Design review of a minibinder against a Vibrio DUF3283 family protein

The target is a DUF3283 family protein from Vibrio.

Target sequence: MSLNLAADGNEQLAFITECQKKASFWLWQWRKGKIGRVEIDKRLAQLSEPEQQEVKKWLNHYRNSNN

Starting binder sequence: MSKSEKLKEKIEKLVDEGIENPSEEKMEELLDLQKQYEKAQKSKESKKRAKAMKNLVKSQLKEVKKNKEPSFIKMVFEFLKDALAFLFKEIAAQ

Predicted starting complex, target first:
């Protein structure tokens, strides 16, 4: 129902930041060898359509930042 | 330049420094700057958003206290750079 990250009345911002967090954490795990591409695809497939699109956007963003 | 704008610049600089040289100490300093930023907001709406920013940093500091690996702390600062920039834009768009 509500996202855990945001204070009252800012549900859109909480949604976006939660997706950002997922993307950055999954890429950190991938860079450390903890998960592979198949696991990322599996996790993406388990998300709702709006979540999947937002997380994909941030995954591409963080991959391109060369961290 | 307003106090709020000066604090925003300090926050942005500290986040960039945290990406370059990640540390728990920088995360604690960031939380302190976020508390100051919240207090500097004049409207109820901007205070609410600044409180969300502060709480986000606070939750990430808890994670950094659990995992002190520098690459993890760097990832946290990278996440915060984008998340806080997004939230700053929302405050400016009022």

All structures and effects of edits described here come from computation, and none is measured.

1. The pair A83→T and F86→I, compared with the starting design, is predicted to reduce affinity for the target. In the binder's fourth helix, F86 rests against target L13 and I16, while A83 only grazes target T17 and Q20. The variant has no reliable pose. Both new side chains are β-branched, which may strain the helix, but their effects cannot be separated. The start remains the working design.

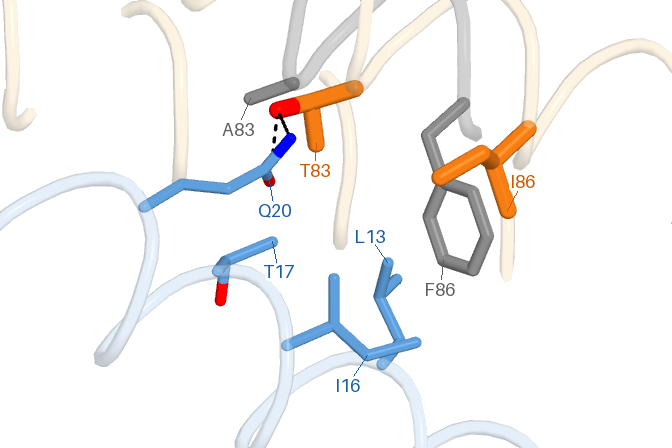
A83→T and F86→I beside target L13, I16, T17 and Q20, with old side chains in gray, new ones in orange and target residues in blue. These views use one predicted model apiece and draw its polar contacts as dashes; some don't hold up in repeat predictions, and the text doesn't count them.

2. For F86→M with E90→L, the computed result against the working design is far better. M86 keeps the phenylalanine's contacts with target L13 and I16, and L90 only brushes L13, where the glutamate packed. Added contact therefore does not explain the gain. A flexible side chain may fit this nonpolar patch better, or removing a nearby charge may help. Both edits are carried forward.

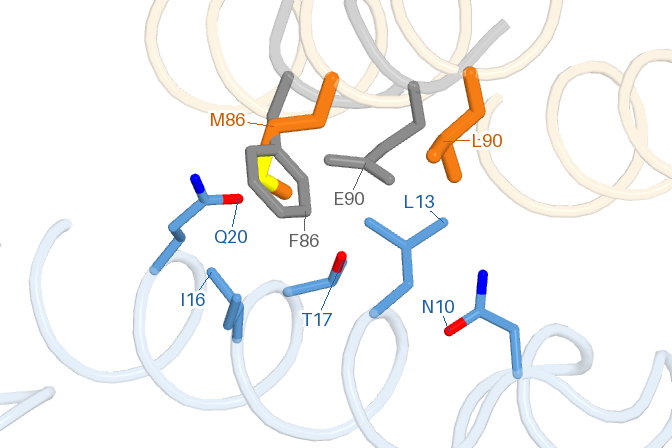
F86→M and E90→L with target N10, L13, I16, T17 and Q20.

3. Introduced into the working design, E69→I and F79→L produce a large loss in predicted binding. E69, in the loop before helix 4, forms a salt bridge with target K32, and F79 lies against target T17, Q20 and K21. The variant cannot be placed with confidence. Isoleucine cannot pair with a charge and leucine covers less surface than a ring, so either edit could be responsible. Neither is kept.

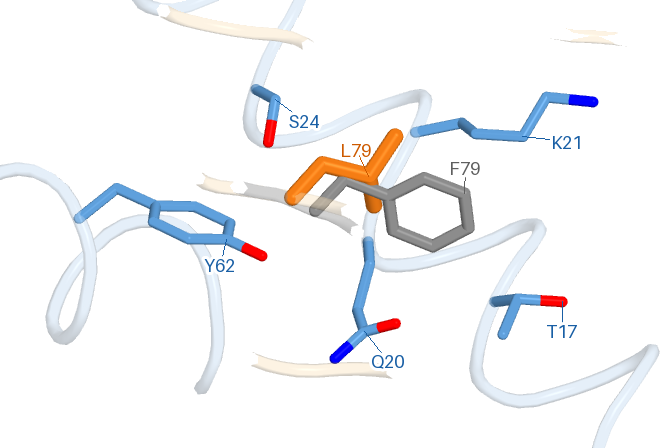
F79→L among target T17, Q20, K21, S24 and Y62.

4. After F72→H, the binder is expected to hold the target far more loosely than the working design does. F72, early in helix 4, packs against the rings of target F25 and W28, whereas histidine retains only W28. This aromatic patch seems to need a larger, less polar ring that reaches both. F72 stays.

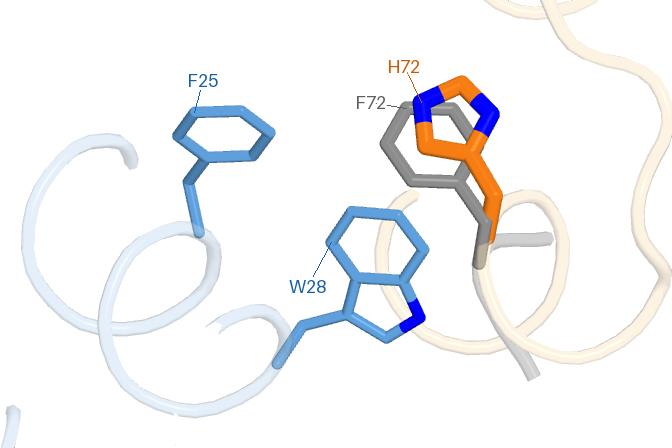
F72→H next to target F25 and W28.

5. If Q60→Y and M86→L are made, modelled binding is much poorer. Q60, on helix 3, has only a glancing contact with target K21, and M86 sits on target L13 and I16. No dependable pose emerges. A bulky tyrosine might crowd the interface, but this step cannot distinguish that from an effect of the leucine. The pair is dropped.

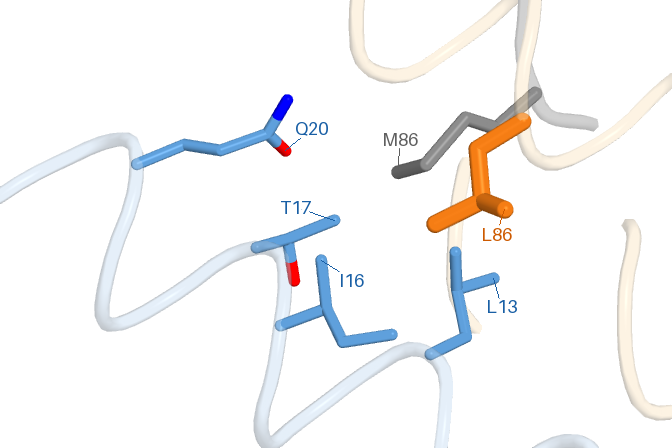
M86→L with target L13, I16, T17 and Q20.

6. By prediction, F72→Y with K74→P leaves the binder binding less tightly. Y72 still meets target F25 and W28, and P74 packs against target N67 where the lysine skimmed target N66. Elsewhere, binder E69 trades its salt bridge to target K32 for contact with W28, and binder M75 loses target F25 while gaining target Y62 and N67. Proline may distort helix 4 and cause these shifts, though the tyrosine could contribute. Both edits are set aside.

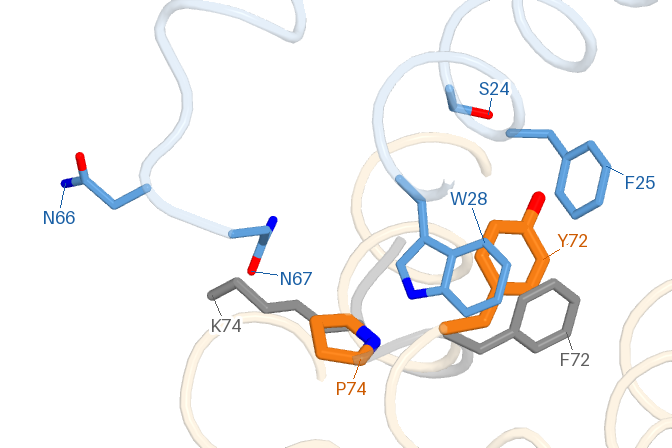
F72→Y and K74→P near target S24, F25, W28, N66 and N67.

7. R49→L, compared with the working design, is predicted to roughly preserve affinity. Arginine and leucine at this helix 3 position both make only faint contact with target N10. With so little engagement, the charge apparently matters little. The working design keeps R49.

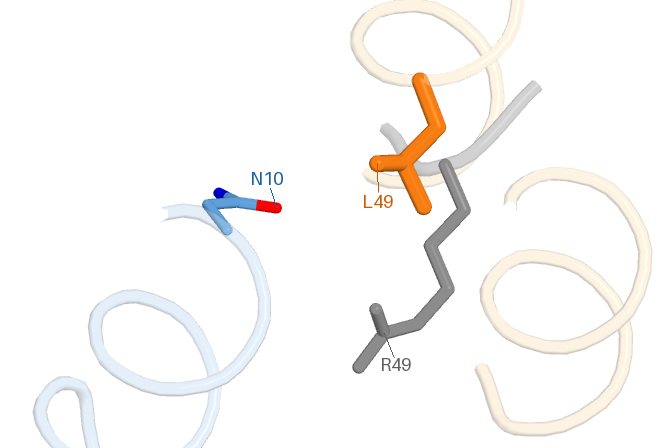
R49→L beside target N10.

8. For binder N67→E with D82→L, the computed result is far worse. D82, midway along helix 4, packs against target W58 and Y62 and hydrogen bonds to target H61 and Y62. Leucine keeps the packing but cannot make those bonds. In the binder's loop, E67 presses on target W28, which the asparagine hardly reached. The lost hydrogen bonds are a plausible cause, although the new loop charge is not tested separately. Neither edit is kept.

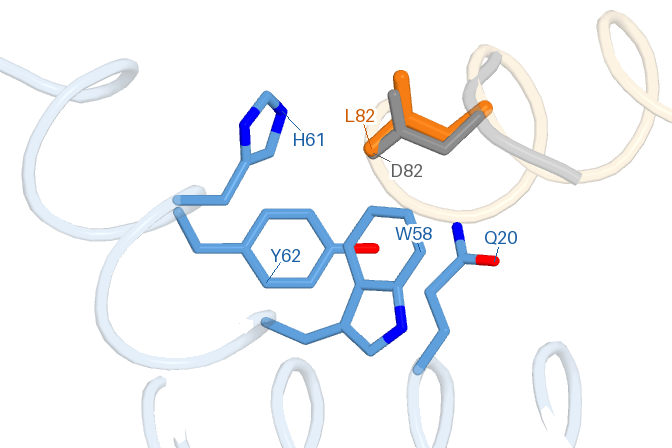
D82→L with target Q20, W58, H61 and Y62.

9. Introduced into the working design, E78→M and L87→V produce a gain in predicted binding. On helix 4, E78 lightly touches target Y62 and N66, and methionine extends that light contact to target S65 and N67. V87 packs against target L13 as the leucine did. An uncharged side chain may sit more comfortably beside Y62, but the credit belongs to the pair. Both join the working design.

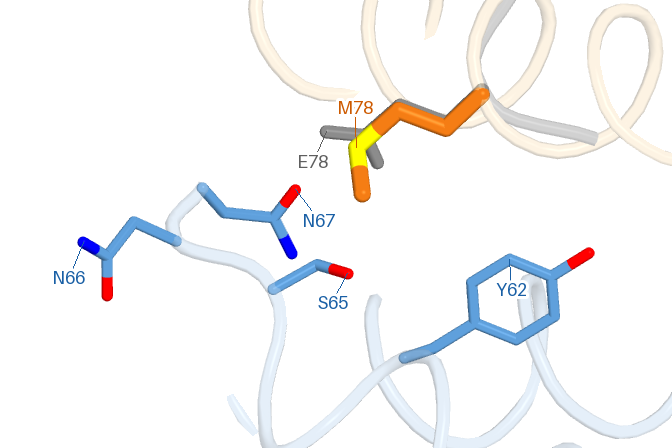
E78→M alongside target Y62, S65, N66 and N67.

10. After R49→M and A83→V, the binder is expected to hold the target more loosely. In the current working design, R49 packs against target G9 and hydrogen bonds to N10, while methionine merely grazes N10. V83 packs against target T17, which alanine only brushed. The loss could reflect the missing arginine contacts or a β-branched residue fitting poorly in helix 4. Both edits are dropped.

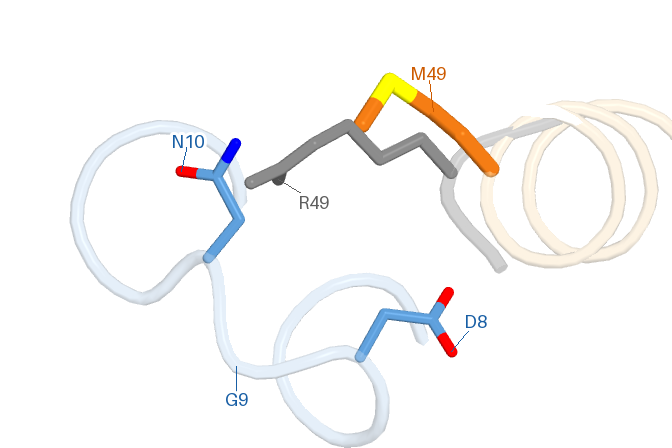
R49→M near target D8, G9 and N10.

11. If S71→M and F72→I are made, modelled binding is much poorer. Binder S71 hydrogen bonds to target W28, and F72 lies against both that ring and target F25. The variant's placement is uncertain, but the edits remove a hydroxyl and an aromatic ring together, probably weakening both kinds of interaction with W28. The working design is unchanged.

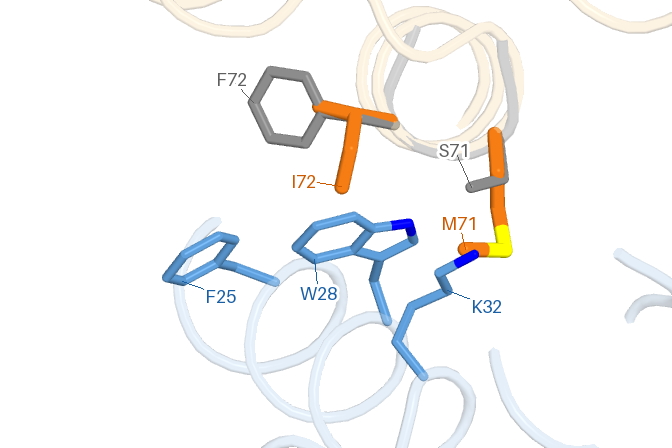
S71→M and F72→I, with the variant laid onto the earlier design's pose, beside target F25, W28 and K32.

12. By prediction, R49→L leaves the updated working design binding about as tightly. Unlike in step 7, the arginine now has packing against target G9 and a hydrogen bond to N10 to lose, and leucine only skims N10. Those contacts thus appear dispensable. That shifts suspicion in step 10 toward A83→V, although methionine at 49 is not tested alone there. R49 stays.

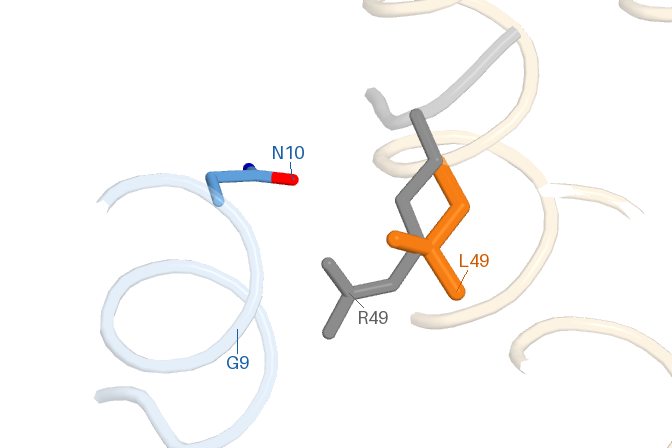
R49→L with target G9 and N10.

13. The pair M75→Q and K89→L, compared with the working design, is predicted to reduce affinity. Q75 keeps the methionine's packing against target S24 and W28 and adds hydrogen bonding to S24, including through the backbone. Binder position 89, also on helix 4, has no lasting target contact before or after. The contacts alone do not explain the loss. Burying an amide may cost more than its bonds return, or an exposed leucine may be unfavorable. Neither edit is kept.

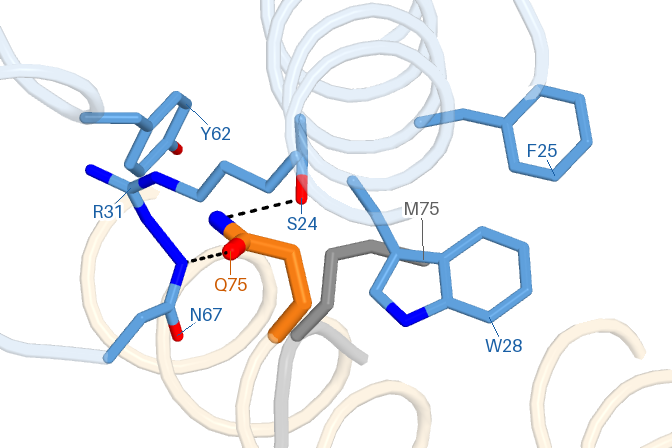
M75→Q among target S24, F25, W28, R31, Y62 and N67.

14. For D82→F with M86→W, the computed result is far worse. No trustworthy pose is obtained. Phenylalanine cannot reproduce the aspartate's hydrogen bonds to target H61 and Y62, and tryptophan may be too large for the methionine's place on target L13 and I16. Both edits are discarded.

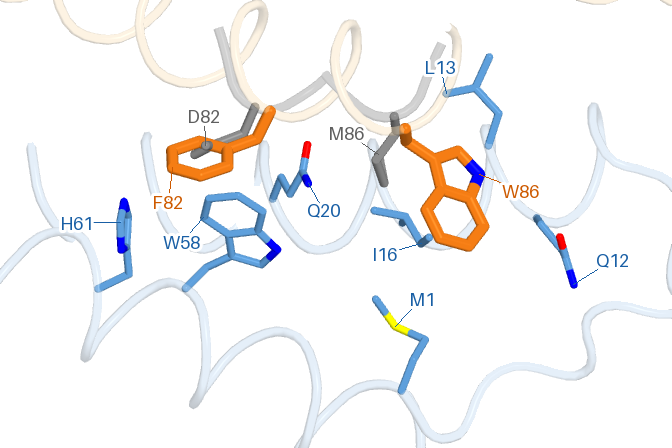
D82→F and M86→W with target residues including L13, I16, Q20, W58 and H61.

15. Introduced into the working design, E69→L and D82→A produce a large loss in predicted binding. The edits remove the carboxylates that pair with target K32 and hydrogen bond to target H61 and Y62, and the variant has no well-defined placement. These polar contacts may set the binder's register along the target, though their separate shares are unknown. E69 and D82 stay.

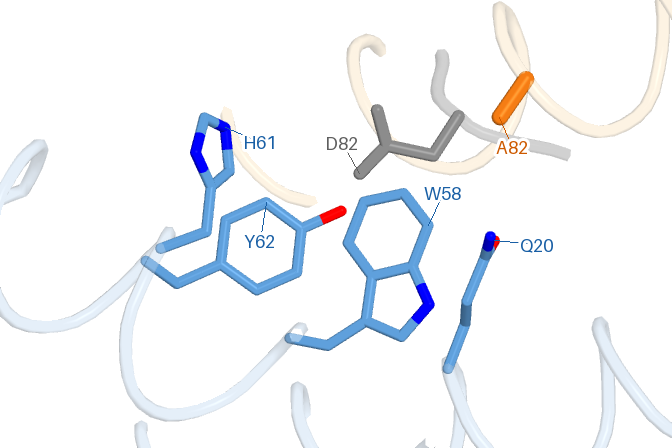
D82→A facing target Q20, W58, H61 and Y62.

16. After M86→L alone, the binder is expected to hold the target more tightly than the working design does. Leucine meets the same target residues, L13 and I16, so the gain may come from a closer fit or from having less flexibility to lose on binding. This points to Q60→Y as the likelier problem in step 5, although binder positions 78 and 87 have changed since then. L86 is carried forward.

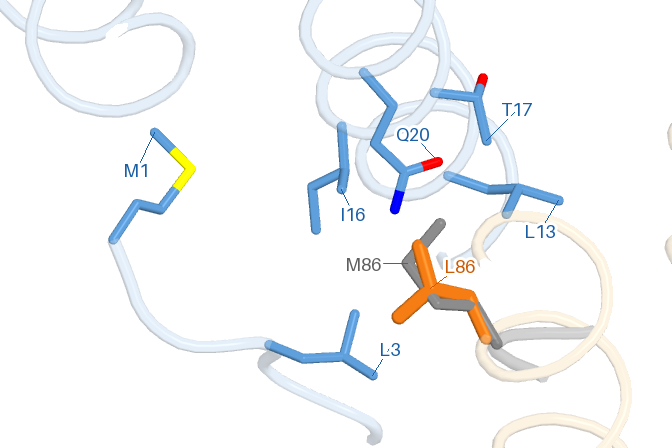
M86→L with target M1, L3, L13, I16, T17 and Q20.

17. If R49→L and V87→M are made, modelled binding is better. Where R49 rests only on target G9, L49 packs against G9, N10 and L13, while M87 has less contact with L13 than the valine had. Binder A83 also settles against target T17, and binder L90 against target G9. Since R49→L alone is neutral in steps 7 and 12, the gain may come from M87 or from joint repacking with L49 and L86. Both edits are kept.

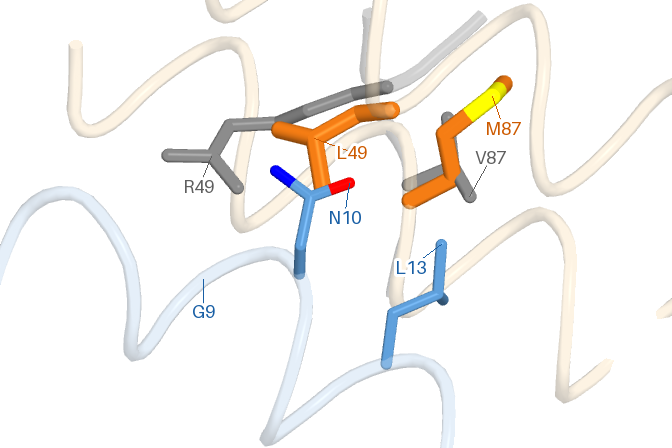
R49→L and V87→M around target G9, N10 and L13.

The design from step 17 is the best of the series. It carries R49→L, E78→M, F86→L, L87→M and E90→L, has a confidently modelled interface, and is predicted to bind far better than the start.

Final binder sequence: MSKSEKLKEKIEKLVDEGIENPSEEKMEELLDLQKQYEKAQKSKESKKLAKAMKNLVKSQLKEVKKNKEPSFIKMVFMFLKDALALMFKLIAAQ

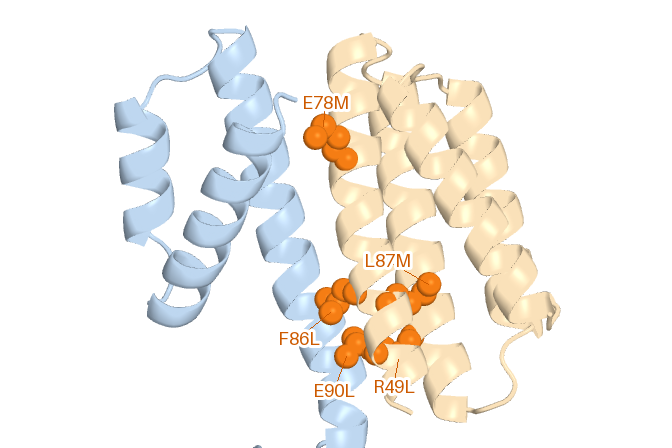
The whole final complex, with the target in pale blue, the binder in pale orange and the side chains that differ from the start as orange spheres.

The predictions favor a binder whose helix 4 carries the interface, supported from helix 3 by K48, L49 and L56. At one end, they favor phenylalanine at binder 72 against target F25 and W28, with methionine at 75, a hydrogen-bonding serine at 71 and an acidic residue at 69 for target K32. In the middle, they favor binder F79 against target T17, Q20 and K21, a small alanine at 83, and aspartate at 82 for target H61 and Y62. Of these preferences, only that at 72 rests on an isolated edit.

At the other end, around target G9, L13 and I16, the predictions favor nonpolar side chains without rings. The clearest case is leucine at binder 86, accompanied by L49, M87 and L90, whose benefits appear only in pairs, as does that of M78 near the target's C-terminus. They argue against histidine at 72 and against nonpolar replacements for D82, every one of which belongs to a far worse variant. With less certainty, because the edits are paired, they also discourage removing the charge at 69, shrinking F79, placing a polar residue at 75, adding bulk at 60, 71 or 83, and using tryptophan at 86 or proline within helix 4.